Changing a minibinder against an EthD domain-containing protein

The target is an EthD domain-containing protein from Alphaproteobacteria.

Target sequence: MLAFLYPSAPGHVFDVGHWKDVHLPLGLGLTDKHLGIRPRKILLFGPARGGDLQADSAPFAAMAAVVFDDREGAERLATLFEFEEAARRLSADFPNYTAGPPAILISEIKEVTDIDAMIERFYEGEVSKTT

Starting binder sequence: SEEGRRAEAEKIKDMTLDEARIALTNLQVTVPGVQQWLADKQAELAAVPPGSRKARALRYLMAGLREAIEATKEKIEVAERAVREKEGQ

Co-folded model of the target and the binder:
Amino acid sequence: MLAFLYPSAPGHVFDVGHWKDVHLPLGLGLTDKHLGIRPRKILLFGPARGGDLQADSAPFAAMAAVVFDDREGAERLATLFEFEEAARRLSADFPNYTAGPPAILISEIKEVTDIDAMIERFYEGEVSKTT
Amino acid sequence: SEEGRRAEAEKIKDMTLDEARIALTNLQVTVPGVQQWLADKQAELAAVPPGSRKARALRYLMAGLREAIEATKEKIEVAERAVREKEGQ
């Protein structure tokens, strides 16, 4: 997975519509054209607010999670800006939706789906402590 | 560009005054952000070997950021005019 964390800035409203409807098709098209790869899915998170619910602003305005079947796909996507057309066209579009450059993370995805079982194991362990 | 100015004018045309003011503020905040981004990449370029693949990628990115600065300044001019017109109505 690649994660793109877009900065928040005072007075700037992250443009989710432009991001989803203009920037992503451009980026996906250039990725396919120059690298011959396609992500399995993309998850968009935004506009964001602070997690403490009392904060004036979030440290990030939005996030994209770009999911590949493996780390190699994510690492190949990270080389896209070595292609002149992709680097120029994508960077020219950034100010249409974001206040500044994203922070970029590459990570494996670790899915947790057995929440009930994890909770059940906790309570089983608590019974052991009382006996 | 003339295409960029036309597209921005079309985008703002049907906005309310409040929406147009928000759009203008977003554009105005973006310029110093992209200028700082460009400055950071200029500094990074100075630290890498000339002629390397990384140096070329940085120059491509920087060219796009310069285009973005100029395009955003044009959009600000269009948005300022549109906001003034809406305020006078």

All structures and binding outcomes here are computed predictions, not laboratory measurements.

The first mutant changes binder asparagine 26 to valine, alanine 57 to leucine and alanine 68 to leucine. Asn26 touches target His12 and hydrogen-bonds to the Val13 backbone, Ala57 meets target Glu82, and Ala68 meets target Ala92 and Pro95. Would predicted binding get stronger?

Result: No, it is predicted to weaken greatly, so the starting design remains the parent, the best so far. No reliable bound arrangement emerges. A lost hydrogen bond or crowding by either leucine could be responsible.

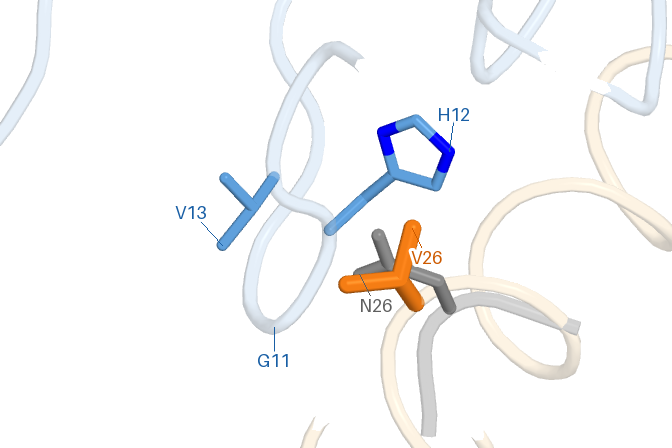
Asparagine 26 to valine, overlaid on the parent's pose near target Gly11, His12 and Val13, with the old side chain gray, the new one orange and target residues blue. The close-ups each come from a single predicted structure, whose polar contacts are dashed; only those that persist from model to model count as bonds in the text.

Binder Leu65, in helix 3, rests against target Ser91. Which direction does predicted binding move on changing leucine 65 to phenylalanine?

Result: Sharply upward in the prediction, and this mutant becomes the parent. Phe65 keeps Ser91 and reaches target Pro101, while binder Trp37 trades target Pro102 for Pro95 and Ala99. The ring may improve nonpolar packing in this particular parent.

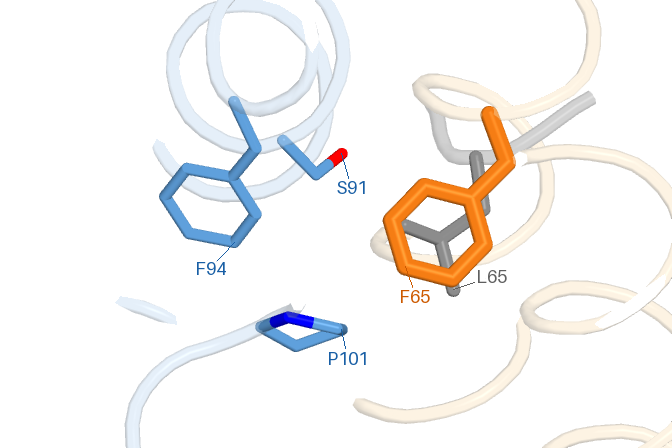
Leucine 65 to phenylalanine, with target Ser91, Phe94 and Pro101.

In this parent, Asn26 of helix 2 makes no lasting target contact. Is predicted binding preserved on changing asparagine 26 to serine?

Result: Yes, it is predicted to be essentially preserved, and the parent stays. Serine finds no consistent partner here either.

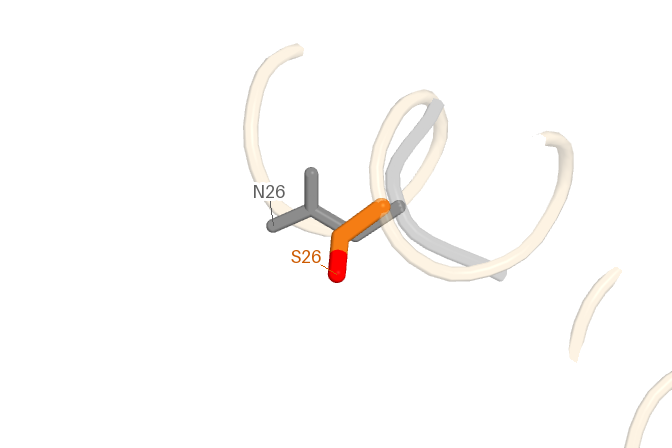
Asparagine 26 to serine, with no target residue close enough to show.

Binder Gly64, in helix 3, grazes target Arg88, Ser91 and Ala92. Suppose we change glycine 64 to alanine. Would the modelled binder be poorer?

Result: Yes, it is predicted to be far poorer, and the change is dropped. The mutant cannot be placed confidently on the target. The helix probably lies too close here to accommodate even a methyl group.

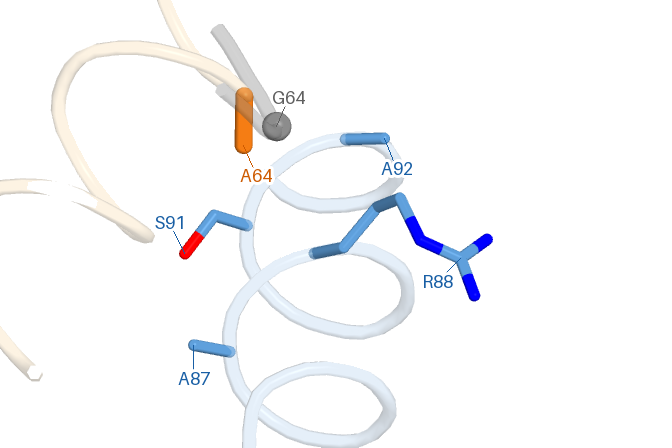
Glycine 64 to alanine, with target Ala87, Arg88, Ser91 and Ala92.

Binder Leu61, in helix 3, touches target Phe81 and makes a backbone hydrogen bond to target Ser91. Would changing leucine 61 to methionine strengthen predicted binding?

Result: Yes, computed binding gets stronger, making this the parent. Met61 keeps Phe81 but not the hydrogen bond, and binder Ala57 now meets Phe81 too. Flexible methionine may settle against the ring more easily in this background.

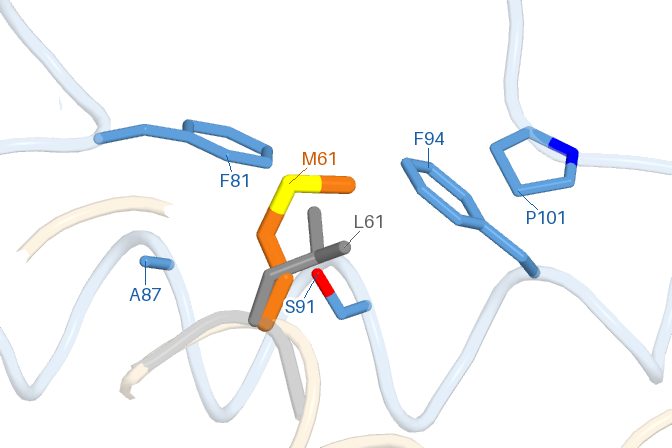
Leucine 61 to methionine, with target Phe81, Ser91 and Phe94.

The next mutant combines asparagine 26 to serine, phenylalanine 65 to leucine and alanine 68 to glycine. Asn26 has no stable partner, Phe65 touches target Ser91 and Pro101, and Ala68 touches target Ala92 and Pro95. Which direction does predicted binding move?

Result: Upward in the prediction, and all three changes carry forward. Ser26 touches target His12 and hydrogen-bonds to the Gly11 and Val13 backbones. Leu65 keeps only Ser91, Gly68 just brushes Ala92 and Pro95, and binder Lys11 gains a salt bridge with target Asp15. Since serine alone made no difference earlier, less bulk on helix 3 may help it engage the target loop, though no single change can take the credit.

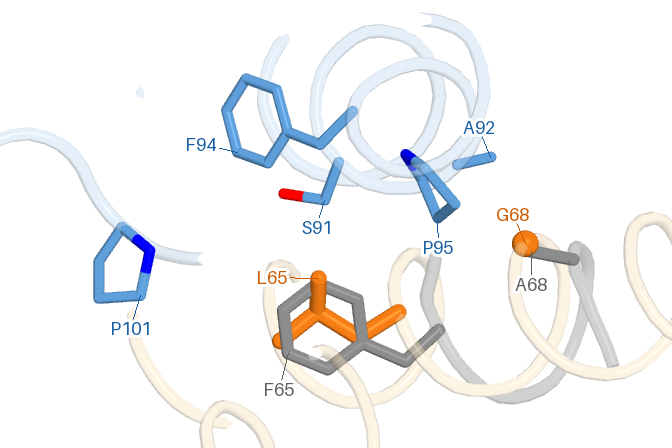
Phenylalanine 65 to leucine and alanine 68 to glycine, with target Ser91, Ala92, Pro95 and Pro101.

Binder Val31, Arg81 and Glu85 have no regular target partners. Is predicted binding preserved on changing valine 31 to leucine, arginine 81 to alanine and glutamate 85 to arginine?

Result: Yes, modelled binding is essentially preserved, and the parent stands. The new residues also stay off the interface, which likely explains the tolerance.

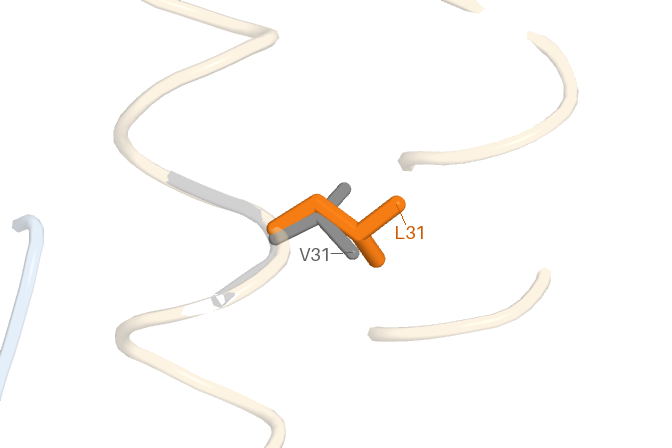
Valine 31 to leucine, with no target residue near enough to draw.

Binder Gly68 lightly contacts target Ala92 and Pro95. Suppose we change glycine 68 to phenylalanine. Would the modelled binder be poorer?

Result: Yes, it is predicted to be much poorer, so glycine stays. Phe68 presses against both residues, but the binder loses its salt bridge to target Asp15 and its hydrogen bond to target Gly11. The ring may act as a wedge, loosening contacts elsewhere.

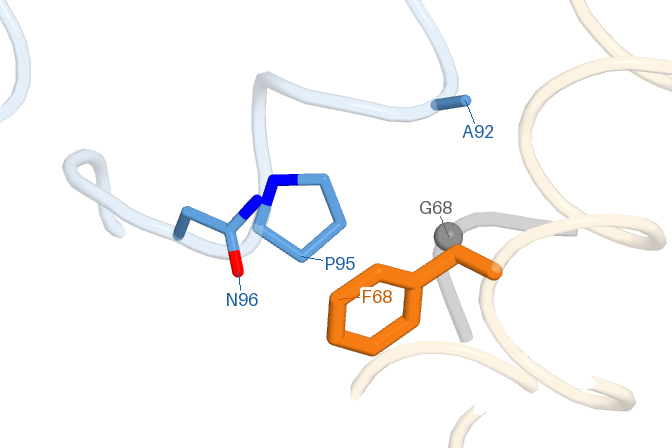
Glycine 68 to phenylalanine, with target Ala92, Pro95 and Asn96.

Binder Val31, in helix 2, sits outside the interface. Would changing valine 31 to leucine alone strengthen predicted binding?

Result: No, computed binding stays about the same, and the parent is kept. Leucine does not engage the target either.

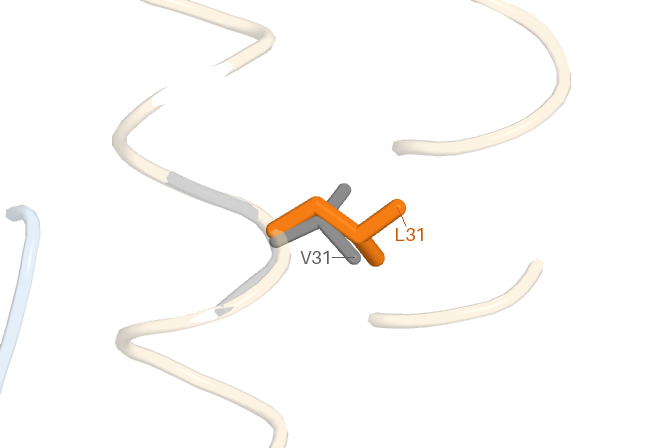
Valine 31 to leucine, with no target residue in drawing range.

Binder Ala63, in helix 3, lies against target Arg88. Which direction does predicted binding move on changing alanine 63 to tryptophan?

Result: Nowhere; the prediction stays flat and alanine remains. Trp63 touches target Glu84 as well as Arg88. There seems to be room for the ring, but little to gain from covering these charged residues.

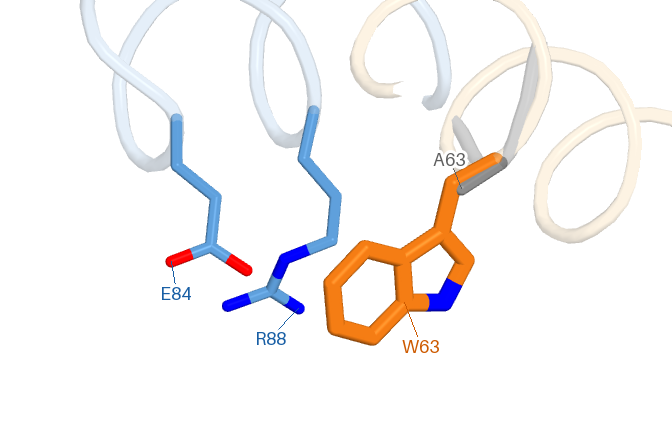
Alanine 63 to tryptophan, with target Glu84 and Arg88.

Binder Tyr60, in helix 3, spans target Glu82, Phe83, Glu84 and Ala87. Is predicted binding preserved on changing tyrosine 60 to tryptophan?

Result: Yes, it is expected to be essentially preserved, and the parent stays. Trp60 keeps all but Ala87, suggesting that another aromatic ring can cover this patch.

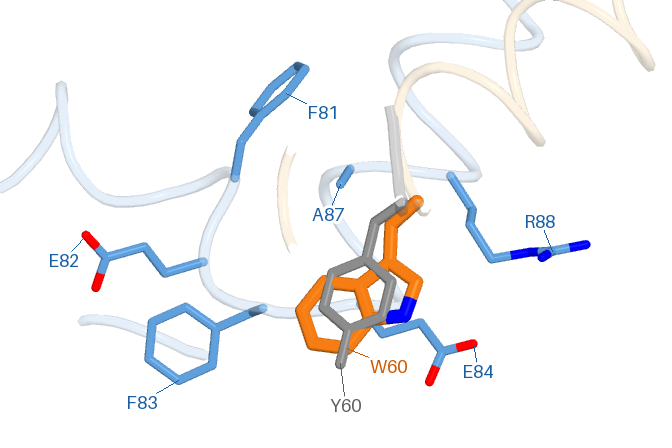
Tyrosine 60 to tryptophan, with target Glu82, Phe83, Glu84 and Ala87.

Suppose we instead change tyrosine 60 to phenylalanine, removing the hydroxyl from the ring on that same patch. Would the modelled binder be poorer?

Result: No, it is predicted to be about as good, and the parent is unchanged. Phe60 keeps the same contacts, so the hydroxyl appears dispensable.

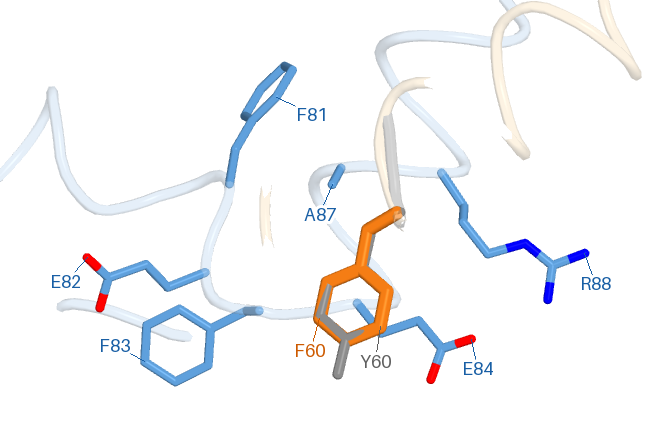
Tyrosine 60 to phenylalanine, with target Glu82, Phe83, Glu84 and Ala87.

Another mutant changes lysine 11 to leucine, tryptophan 37 to lysine and isoleucine 69 to methionine. Lys11, in helix 1, pairs with target Asp15; Trp37, in helix 2, covers target Phe94, Thr98, Gly100, Pro101 and Pro102; Ile69 skims target Pro95. Would predicted binding get stronger?

Result: No, it is predicted to weaken greatly, and none of the changes is kept. Leu11 loses the salt bridge, Lys37 retains only Pro101, and Met69 still skims Pro95. Binder Ser26 also loses its hydrogen bonds. Removing the broad ring and the charge pair probably matters most, though their shares are unknown.

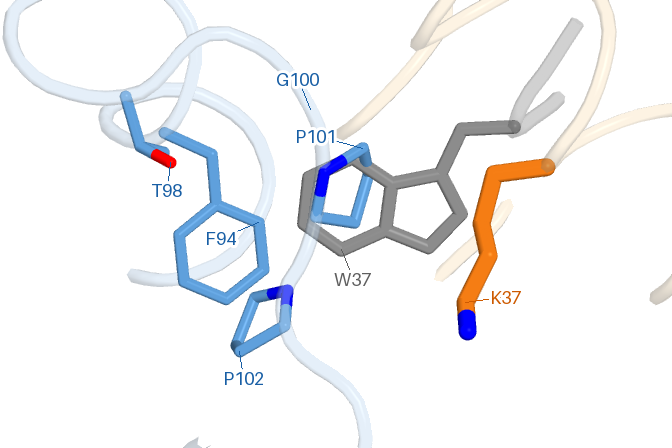
Tryptophan 37 to lysine, with target Phe94, Thr98, Gly100, Pro101 and Pro102.

Binder Val29, in helix 2, touches target Gly11. Which direction does predicted binding move on changing valine 29 to leucine?

Result: The prediction stays level, and valine remains. Leu29 adds target His12, but binder Thr25 and Ser26 lose contacts with Gly11, perhaps cancelling the gain.

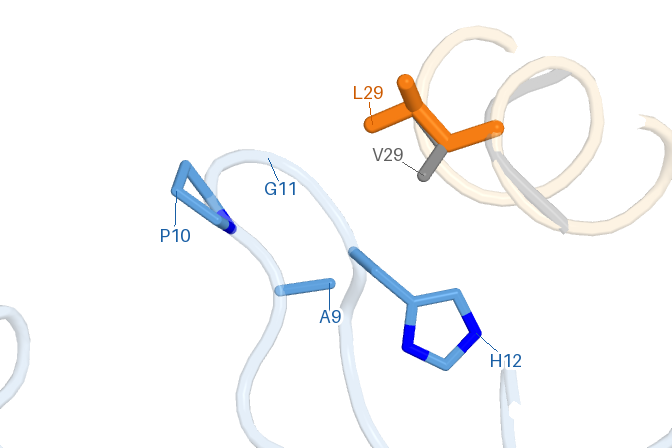
Valine 29 to leucine, with target Ala9, Pro10, Gly11 and His12.

Now take serine 26 to asparagine, tyrosine 60 to phenylalanine and glycine 64 to tyrosine. Ser26 holds target Gly11 through Val13, Tyr60 covers the patch around target Phe83, and Gly64 shares a backbone hydrogen bond with target Ala92. Is predicted binding preserved?

Result: No, computed binding is greatly reduced, and the parent stands. Asn26 loses the Gly11 bond, while Phe60 keeps its contacts. Tyr64 trades Ala92 for target Glu84 and Arg88, and binder Glu67 loses its salt bridge to Arg88. Bulk at 64 is the likeliest cause, given the earlier alanine result.

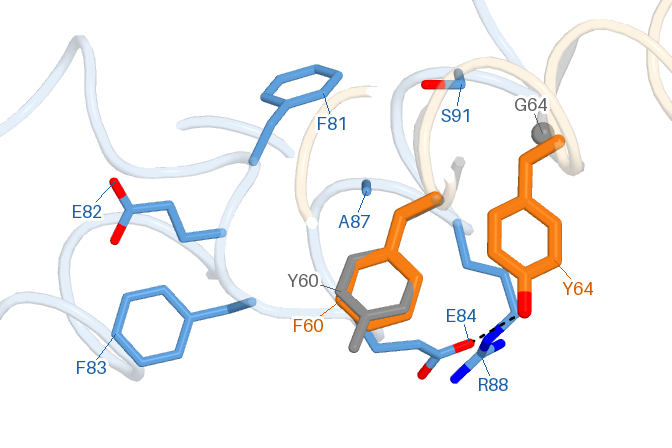
Tyrosine 60 to phenylalanine and glycine 64 to tyrosine, with target Phe83, Glu84, Arg88 and Ser91.

Binder Met61 rests on target Phe81. Suppose we change methionine 61 to leucine. Would the modelled binder be poorer?

Result: No, it is predicted to be about as good, and methionine stays. Leucine also touches Phe81. Methionine's earlier advantage may depend on the surrounding residues; the contacts do not explain the difference.

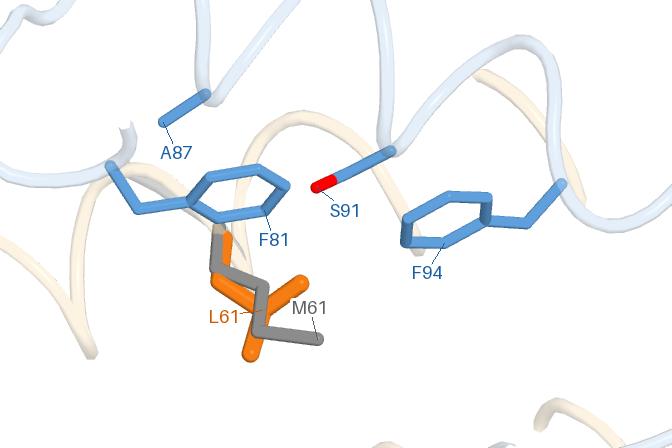
Methionine 61 to leucine, with target Phe81, Ala87, Ser91 and Phe94.

Binder Ala55 and Arg81 lack lasting target contacts, while Tyr60 covers the target's Phe83 patch. If the binder carried alanine 55 to glycine, tyrosine 60 to tryptophan and arginine 81 to alanine, would predicted binding get stronger?

Result: No, it is expected to stay about the same, and the parent is retained. Trp60 again covers most of the patch, and the other two remain unengaged.

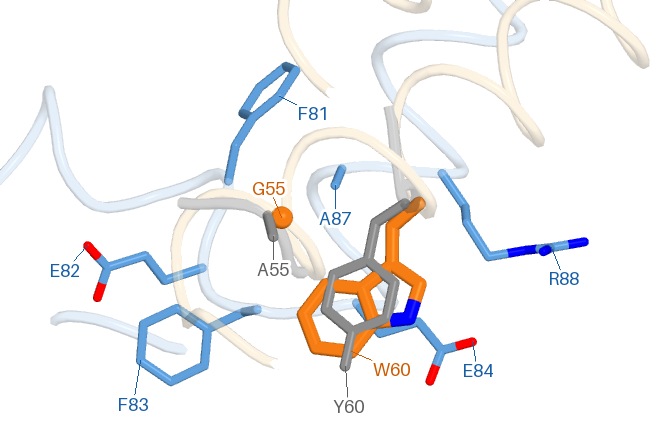
Tyrosine 60 to tryptophan and alanine 55 to glycine, with target Glu82, Phe83 and Glu84.

Binder Val31, Ala82 and Glu85 lie off the interface. Which direction does predicted binding move with valine 31 to alanine, alanine 82 to isoleucine and glutamate 85 to arginine?

Result: Nowhere; the prediction is flat and the parent stays, probably because none of the replacements engages the target.

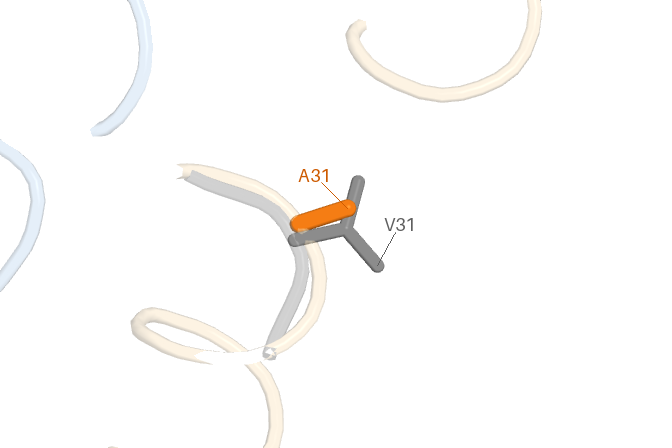
Valine 31 to alanine, with no target residue close enough to show.

Binder Lys11 pairs with target Asp15, Trp37 covers target Phe94 and the Pro101 loop, and Met61 touches target Phe81. Is predicted binding preserved with lysine 11 to isoleucine, tryptophan 37 to glutamine and methionine 61 to leucine?

Result: No, modelled binding falls steeply, and the mutant is set aside. Ile11 loses the salt bridge, Gln37 reaches only target Gly100 and Pro101, and Leu61 touches Phe81 and Pro101. Since Leu61 alone was neutral in this parent, the loss probably comes from position 37, position 11 or both.

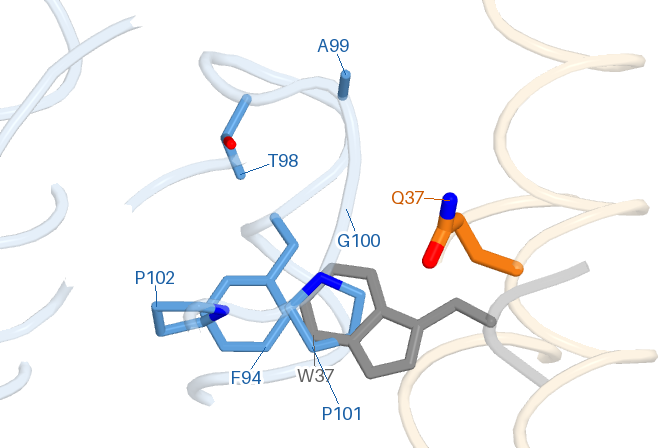
Tryptophan 37 to glutamine, with target Phe94 and Thr98 through Pro102.

The best design overall is the sixth mutant, predicted to bind far better than the start through a confidently modelled interface. Its net changes are asparagine 26 to serine, leucine 61 to methionine and alanine 68 to glycine.

Final binder sequence: SEEGRRAEAEKIKDMTLDEARIALTSLQVTVPGVQQWLADKQAELAAVPPGSRKARALRYMMAGLREGIEATKEKIEVAERAVREKEGQ

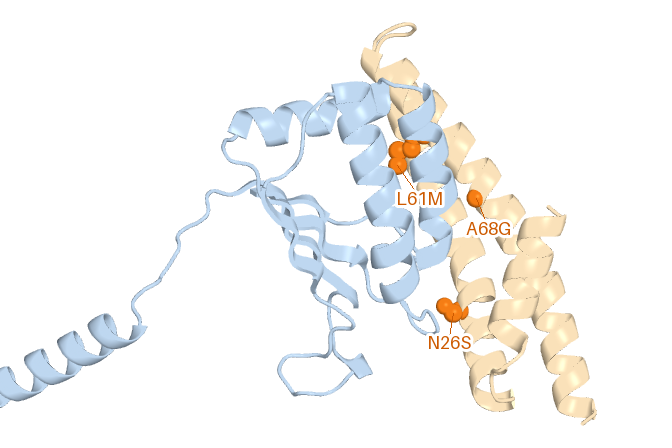
The final complex, with the target pale blue, the binder pale orange and side chains that differ from the start as orange spheres.

What does this target want from a binder? The predictions favor glycine at binder positions 64 and 68, where helix 3 passes close to target Ala92. Nearby they favor an aromatic ring at 60 over target Glu82 through Glu84, methionine or leucine at 61 against target Phe81, and a nonpolar residue at 65 against target Ser91. Phenylalanine helps there alongside Ala68, while the best design pairs leucine with Gly68.

Elsewhere, the favored design keeps Trp37 across target Phe94 and the Pro101 loop, and small, polar Ser26 bonded to the target backbone at Gly11 and Val13. Its Lys11 and Glu67 complement the charges of target Asp15 and Arg88, and its Lys75 hydrogen-bonds to target Asn96, though none of these three is tested alone. The predictions disfavor a side chain at 64, a large one at 68, and replacing Trp37 and Lys11 together. Extra bulk at 29 or 63 and changes away from the interface bring no predicted gain.